# Nanobody variants against an Emiliania huxleyi U-box protein

The binder covers a surface made mostly of loops on a U-box domain-containing protein from Emiliania huxleyi. Two loops present proline, threonine and leucine side chains, a neighbouring helix adds a tryptophan and an arginine, and further charged residues lie around them. All structures and binding outcomes here are computed, not measured.

Target sequence: MAVAKRPPSVEEEEPPADFVCPITTEVMSDPVMAADGQSYERMAIERWLATKSTSPLTGEELEFTRLFPNHTLRRVIRQWQETARS

Starting nanobody (VHH): QVQLQESGGGLVQAGGSLRLSCTTSGFTSSINRVSWFRQAPGEEREFVGAILLKNGDTDYADSVKGRFTISRDNAKNTFYLQMNSLKTEDTAVYYCAALAFLEDNPSRLRHYWGQGTQVTVSS

Backbone model:
Amino acid sequence: MAVAKRPPSVEEEEPPADFVCPITTEVMSDPVMAADGQSYERMAIERWLATKSTSPLTGEELEFTRLFPNHTLRRVIRQWQETARS
Amino acid sequence: QVQLQESGGGLVQAGGSLRLSCTTSGFTSSINRVSWFRQAPGEEREFVGAILLKNGDTDYADSVKGRFTISRDNAKNTFYLQMNSLKTEDTAVYYCAALAFLEDNPSRLRHYWGQGTQVTVSS
Repeated sequence: MAVAKRPPSVEEEEPPADFVCPITTEVMSDPVMAADGQSYERMAIERWLATKSTSPLTGEELEFTRLFPNHTLRRVIRQWQETARS
Repeated sequence: QVQLQESGGGLVQAGGSLRLSCTTSGFTSSINRVSWFRQAPGEEREFVGAILLKNGDTDYADSVKGRFTISRDNAKNTFYLQMNSLKTEDTAVYYCAALAFLEDNPSRLRHYWGQGTQVTVSS
């Protein structure tokens, strides 16, 4: 009962992979781009960078740890969520 | 096809240890990272830790840091979560998840989930 995994329901479309944070496994609400060219949930990548300076995906050192908001991705994610829920 | 199977859950007393296993099969593309999550009744799913396959880097939630260790056995396609100094608040269903490249688009990544295994820590 409580051991069932949490798959997407038939009524909810599976989120596009590009909308899902590689760290949290959930659809991003505040996507930010890191120096590796990938977008992550802000809180997740900030936590990662608090103790590491490497890419969560490649393991290679990032050229810089500055993060850039990905406003376009945030907008398309929100549009997808509104369409999928209606 | 692609499958992840958790095992090793059970009942253990507080202060004890338990090792969970996540066996992967059916992947045709390389796995990028394996993560462990847990969910207690009535709570949201919580990140526990992850291992990056390329270099073995690990990451842990603050609530388990120093008590839990993730490792892998390349020969068995198996990932382990060693849980030490268990507390009653560690009681949950534990899930493993793999982030892997898509077969027909190896620049894209997708998560795959196991079914979960129950860990119960009694005082």

Numbering is sequential along each chain, not by an antibody scheme. Each candidate is built on and compared with the template, the best design so far.

## 1. Phe101Arg

Binder Phe101, in CDR3, has no stable contact with the target. The predicted outcome of Phe101Arg for target engagement is an improvement.

Arg101 makes no lasting contact either. Elsewhere, binder Leu52 gains packing on target Trp48 and binder Asp57 forms a salt bridge with target Lys52, while binder Asn32 loses its hydrogen bond. The benefit may therefore be indirect. Arg101 is carried forward.

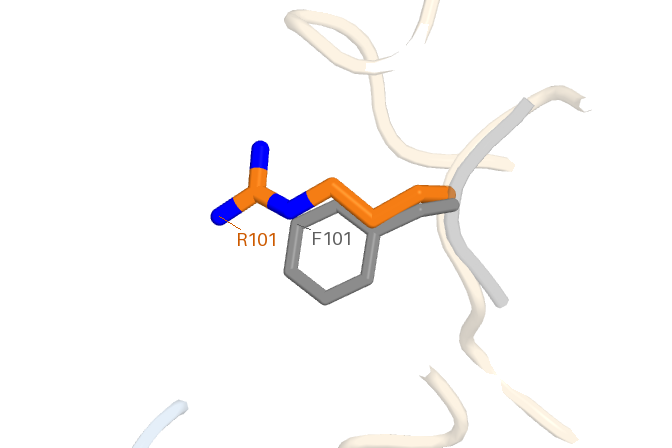
Phe101Arg, with the old side chain gray and the new one orange; target residues, blue in close-ups, are too distant to appear. Each close-up shows one of several predicted models, with close polar atoms joined by dashes; the description keeps to bonds found in a majority of the models.

## 2. Leu52Ile + Lys54Ile

In CDR2, Leu52 rests against target Trp48 and Pro56, and Lys54 forms a salt bridge with target Glu60. Binding is evaluated for the pair, which is predicted to hurt it badly.

The variant has no reliable placement on the target. A branch nearer the backbone at 52 or the lost charge at 54 could be responsible. The template stays.

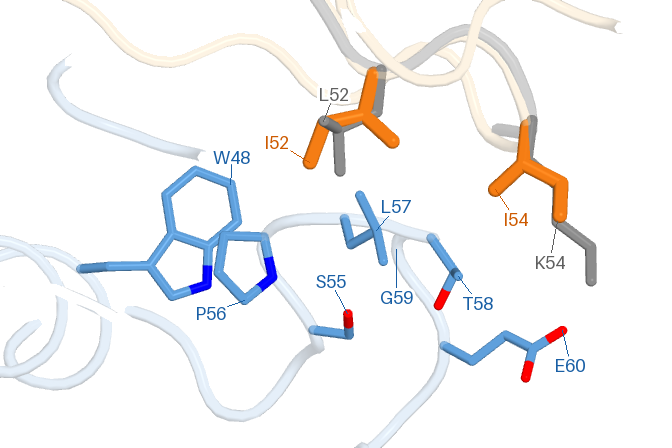
Leu52Ile + Lys54Ile laid onto the template's pose, near target Trp48, Pro56, Leu57 and Glu60.

## 3. Leu109Ser

Leu109 in CDR3 packs against target Leu57. Following Leu109Ser, predicted binding is reduced.

Serine only grazes target Ala17. A small polar group probably cannot replace leucine's hydrophobic cover, and Leu109 is kept.

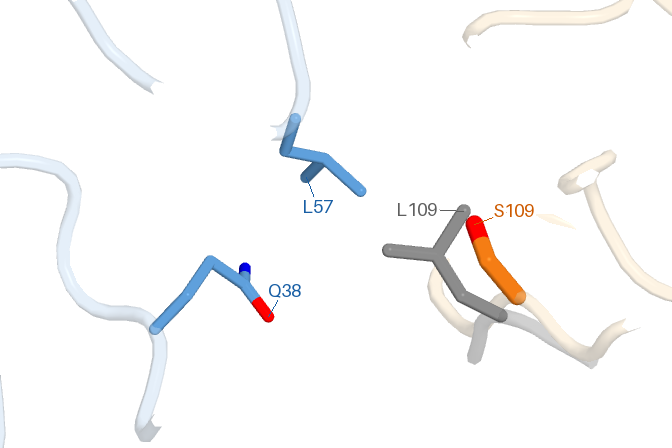
Leu109Ser beside target Gln38 and Leu57.

## 4. Arg33Met + Asp59Gln

Arg33 in CDR1 hydrogen-bonds to the backbone of target Pro56. Asp59 in CDR2 forms a salt bridge with target Arg47 and lies against target Trp48. In this variant, the modelled interaction is greatly weakened.

No dependable complex emerges. Methionine cannot donate arginine's hydrogen bond and glutamine lacks aspartate's charge, so either edit could do harm. Neither is kept.

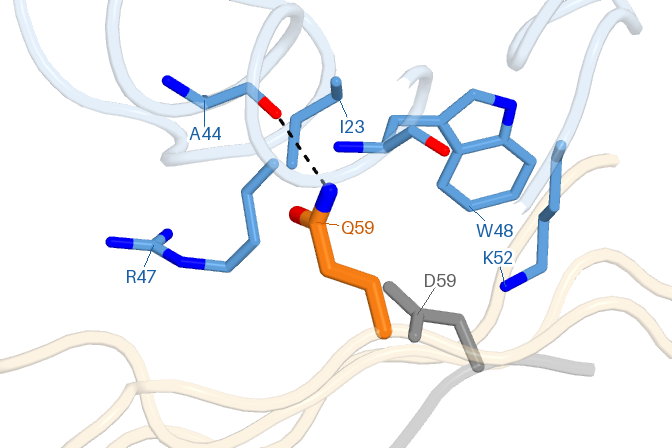
Asp59Gln with target Arg47, Trp48 and Lys52.

## 5. Thr58Gln

Binder Thr58, in CDR2, hydrogen-bonds through its backbone to target Lys52. When introduced into the template, Thr58Gln impairs predicted binding.

Gln58 keeps that bond, and binder Asn55 gains contact with target Gly59, but binder Asp57 loses its salt bridge to target Lys52. A small rearrangement of CDR2 may explain the cost. Threonine stays.

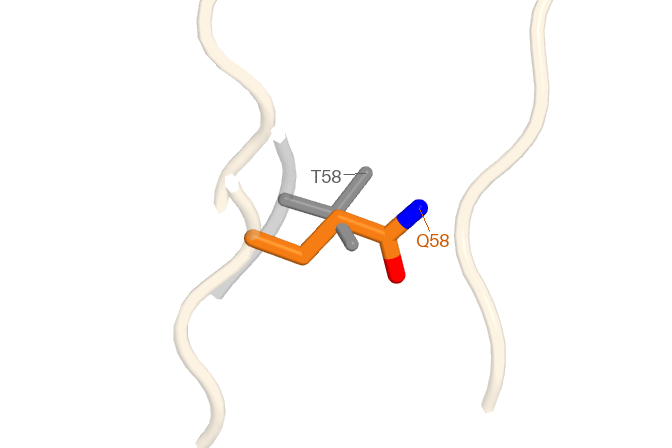
Thr58Gln, with no target residue near enough to draw.

## 6. Asn32Leu + Arg108Asn

Asn32 in CDR1 lies against target Leu57, and Arg108 in CDR3 forms a salt bridge with target Asp18. The computed verdict on this variant is beneficial.

Leu32 only brushes target Leu57, and Asn108 has no persistent partner. These contacts do not explain the gain, and neither edit can be credited alone. Both join the template.

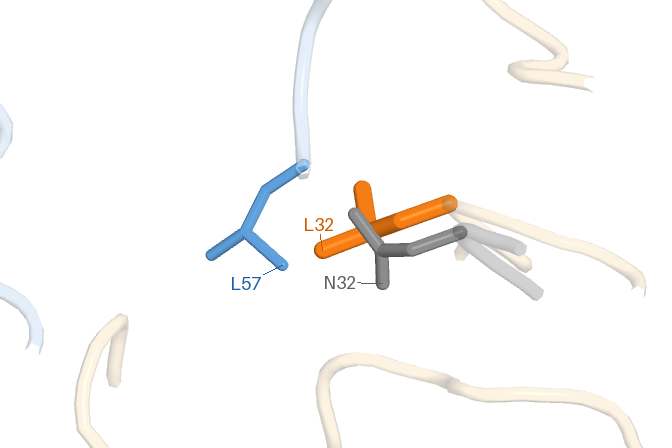
Asn32Leu beside target Leu57.

## 7. Leu52Tyr

Binder Leu52 now sits against target Trp48, Pro56 and Leu57. The predicted outcome of Leu52Tyr for engagement is a large loss.

Tyr52 keeps the first two partners but not Leu57. Binder Arg33 gains a hydrogen bond to the backbone of target Pro22, while binder Arg45 and Asp57 lose their bonds to target Thr25 and Lys52, respectively. The larger ring probably fits poorly and unsettles other contacts. Leucine stays.

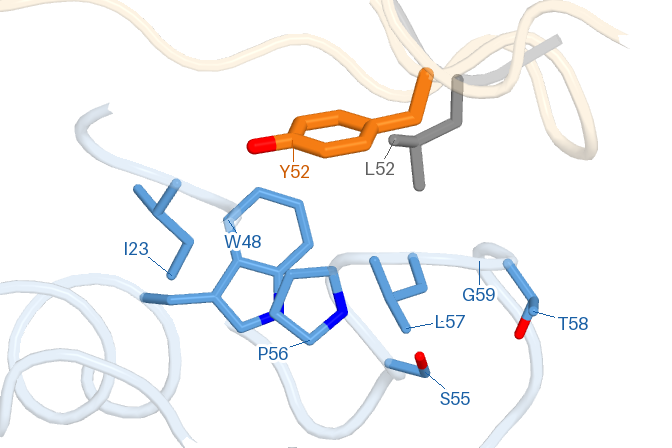
Leu52Tyr among target Ile23, Trp48, Pro56 and Leu57.

## 8. Arg33Met

Binder Arg33, which bonds to the backbone of target Pro56, is now edited alone. On evaluation, Arg33Met is predicted to hurt binding severely.

No convincing bound arrangement is found. Methionine is long and flexible but nonpolar, which suggests that arginine's charged, hydrogen-bonding tip matters. This edit alone could account for candidate 4, and it is dropped.

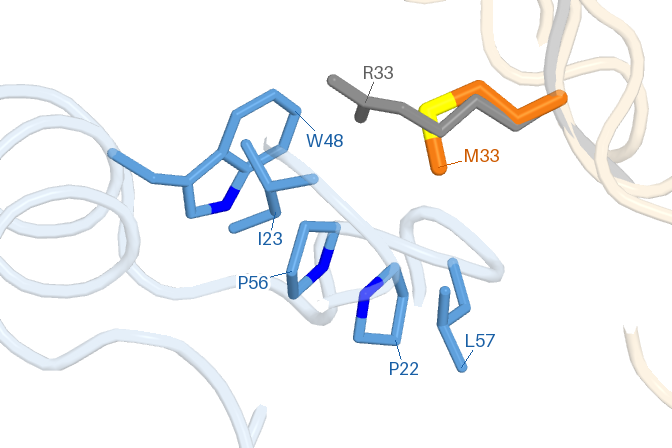
Arg33Met laid onto the template's pose, near target Pro22, Ile23, Trp48 and Pro56.

## 9. Leu53Arg

Leu53 in CDR2 makes no consistent contact with the target. Following Leu53Arg, predicted binding is enhanced.

Arg53 also has no stable partner. Binder Leu32 settles against target Leu57, while binder Lys54 loses its packing on target Glu60. A charged residue may suit an exposed position better, though the contacts offer no direct explanation. Arg53 is carried forward.

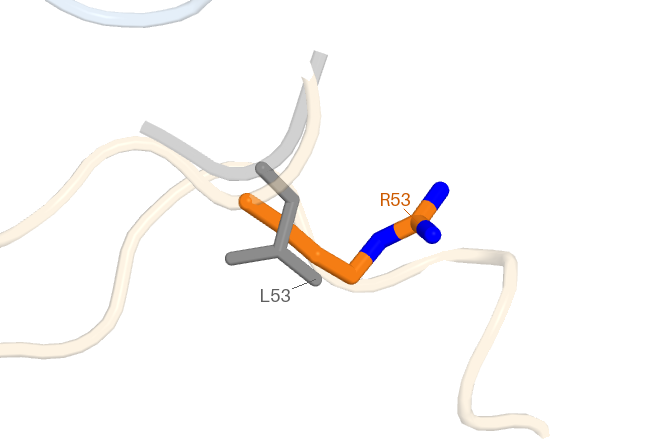
Leu53Arg, with no target residue within drawing distance.

## 10. Leu32Ile

Leu32 in CDR1 packs against target Leu57. In the Leu32Ile variant, the modelled interaction is weakened.

Ile32 keeps that contact, but binder Leu52 leaves target Trp48, binder Asp57 loses its salt bridge, and binder Lys65 approaches the like-charged target Arg47. The different branching may nudge the binder out of register. Leu32 remains.

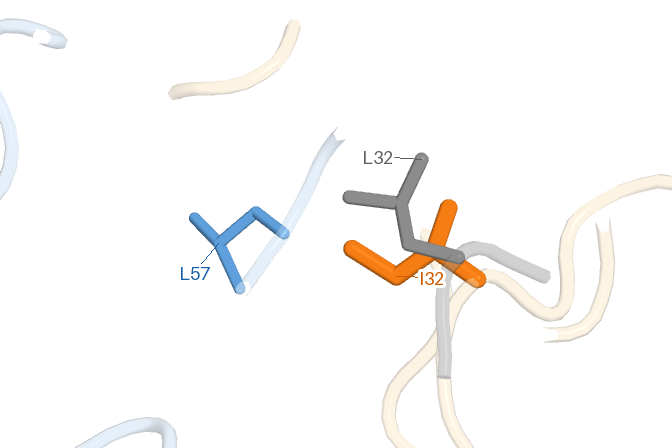
Leu32Ile next to target Leu57.

## 11. Arg33Phe + Asp57Glu

Binder Arg33 bonds to the target backbone at Pro56, and Asp57 in CDR2 pairs with target Lys52. When introduced together, these edits sharply impair predicted binding.

The binder cannot be placed with confidence. Phenylalanine removes a hydrogen-bond donor, while glutamate keeps the charge at a longer reach; this candidate cannot separate their effects. The template is unchanged.

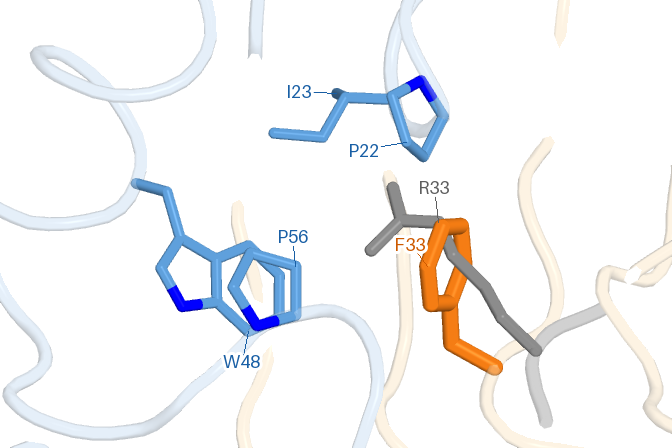
Arg33Phe with target Pro22, Ile23, Trp48 and Pro56.

## 12. Thr58Trp + Asp59Tyr

In CDR2, the Thr58 backbone bonds to target Lys52, and Asp59 meets target Arg47 and Trp48. The computed verdict on the pair is strongly detrimental.

No trustworthy pose results. Adjacent aromatic residues may crowd this edge of the interface, and tyrosine cannot supply the salt bridge. Both edits are set aside.

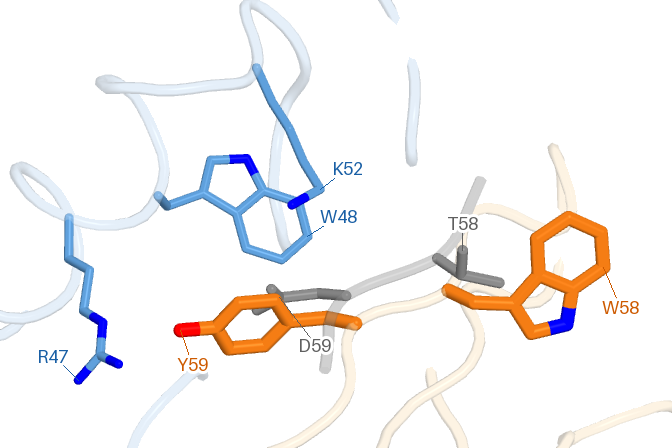
Thr58Trp + Asp59Tyr near target Arg47, Trp48 and Lys52.

## 13. Leu32Gly + Ser107Gly

Binder Leu32 rests on target Leu57, while Ser107 in CDR3 skims target Asp18 and Gln38. The predicted outcome of the two glycines for engagement is a loss.

Gly32 hardly reaches target Leu57, and Gly107 holds no contact. Binder Leu109 gains packing on that target leucine as binder Leu52 loses it. Reduced hydrophobic cover or looser loops could be the cause. Neither edit is retained.

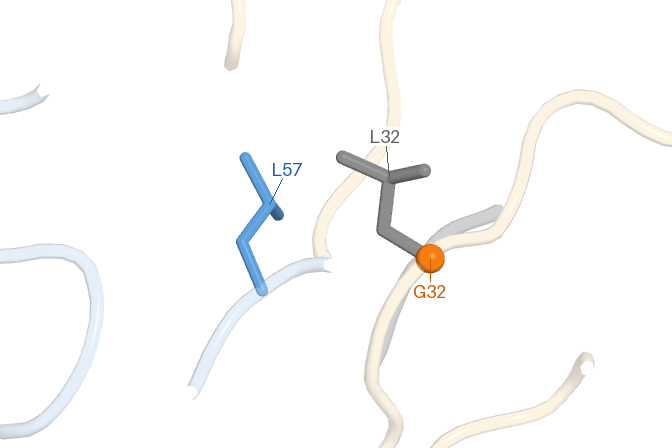
Leu32Gly beside target Leu57.

## 14. Leu52Asp + Asp59Ser

Binder Leu52 covers target Trp48, Pro56 and Leu57, and binder Asp59 pairs with target Arg47. Evaluated together, the edits hurt predicted binding greatly.

The complex has no well-defined arrangement. A charge against a hydrophobic patch and a missing salt bridge are both plausible causes. The template stands.

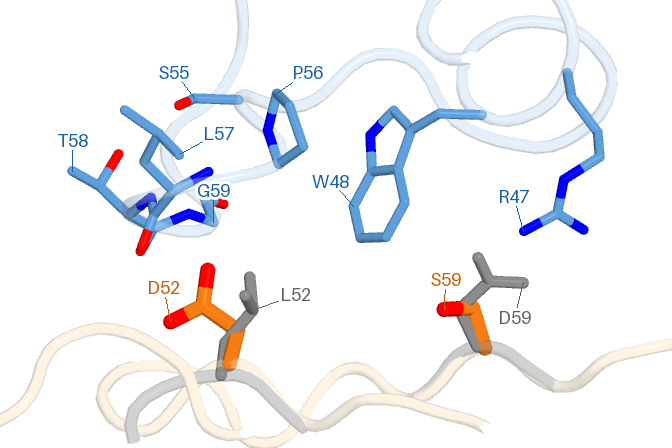
Leu52Asp + Asp59Ser laid onto the template's pose, near target Arg47, Trp48, Pro56 and Leu57.

## 15. Leu52Phe + Ser107Arg

Binder Leu52 contacts target Trp48, Pro56 and Leu57, whereas binder Ser107 lightly touches target Asp18 and Gln38. Following these edits, predicted binding is much reduced.

Phe52 keeps leucine's partners and adds target Thr58, and Arg107 grazes target Asp18. However, the pose shifts: binder Asp57 and Thr58 lose their bonds to target Lys52, and binder Asp59 loses its bridge to target Arg47. As with tyrosine, the ring may displace polar contacts, although Arg107 could contribute. Neither edit is kept.

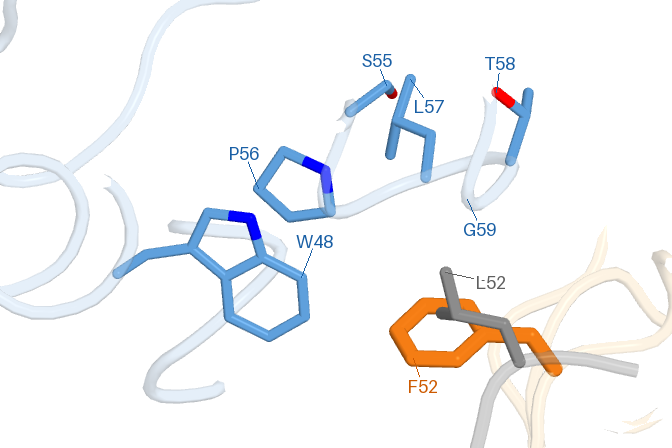
Leu52Phe among target Trp48, Pro56, Leu57 and Thr58.

## 16. Arg33Phe

Binder Arg33 donates its hydrogen bond to the backbone of target Pro56. In the single Arg33Phe variant, the modelled interaction is severely weakened.

There is no reliable pose, so this edit would suffice to explain candidate 11. Like methionine, phenylalanine apparently cannot replace the polar bond with hydrophobic bulk. Arginine stays.

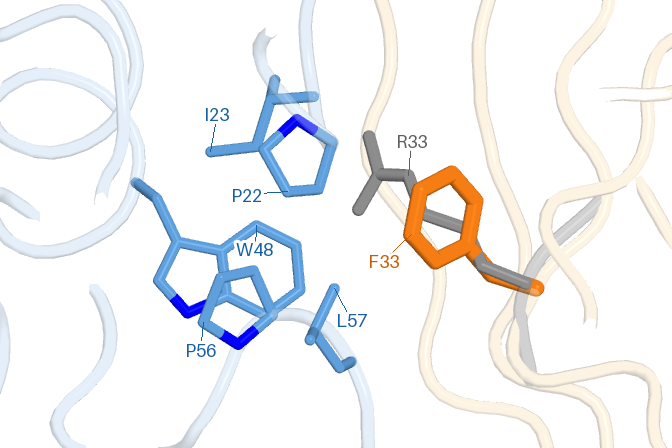
Arg33Phe laid onto the template's pose, near target Pro22, Ile23, Trp48 and Pro56.

## 17. Arg33Leu + His111Tyr

Binder Arg33 bonds to target Pro56, and His111 in CDR3 lies against target Pro22 and Thr25. When introduced into the template, the pair greatly impairs predicted binding.

No credible placement emerges. The loss matches the other nonpolar replacements of Arg33, leaving the effect of His111Tyr unknown. Both are dropped.

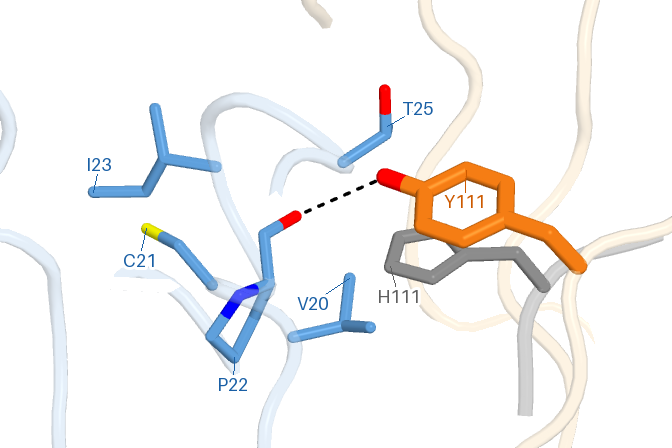
His111Tyr with target Val20, Cys21, Pro22, Ile23 and Thr25.

## The best design and what the target wants

The best design is candidate 9, carrying Asn32Leu + Leu53Arg + Phe101Arg + Arg108Asn. It ranks far above the start in predicted binding, and its interface is modelled with confidence.

Final sequence: QVQLQESGGGLVQAGGSLRLSCTTSGFTSSILRVSWFRQAPGEEREFVGAILRKNGDTDYADSVKGRFTISRDNAKNTFYLQMNSLKTEDTAVYYCAALARLEDNPSNLRHYWGQGTQVTVSS

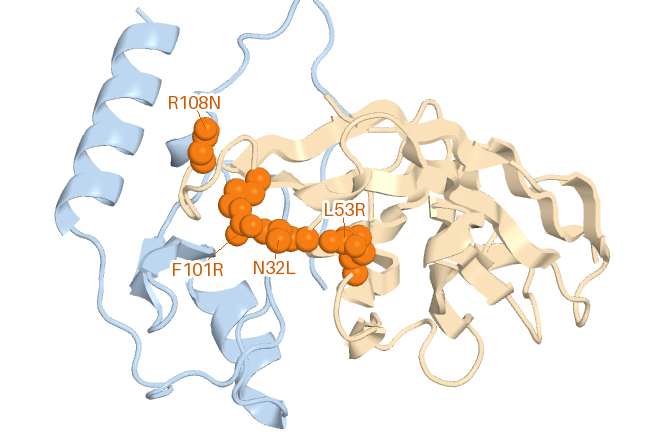
The final complex, with the target pale blue, the binder pale orange and the side chains that differ from the start as orange spheres.

The predictions favor a hydrophobic centre secured by specific polar bonds. The clearest preferences are arginine at binder position 33, bonding to the backbone of target Pro56, and leucine at 52, fitting target Trp48, Pro56 and Leu57. Leucine is also preferred over isoleucine at 32 and over serine at 109.

Along CDR2, the favored design pairs Asp57 with target Lys52 and Asp59 with target Arg47, though neither aspartate is tested alone. Between them, threonine does better than glutamine. Binder Leu99, Leu109 and His111 cover target Pro22, binder Phe37, His111 and Trp113 cover target Thr25, and binder Arg45 pairs with target Glu26; most of these positions are not varied. Away from direct contact, the predictions favor arginine over the hydrophobic residues at binder positions 53 and 101, and the salt bridge from 108 appears dispensable.

They argue against nonpolar residues at 33, aromatic rings at 52, and combinations that strip charges from CDR2 or put one against the hydrophobic patch. Extra packing does not appear to pay when the salt bridges to target Arg47 and Lys52 are lost along with it.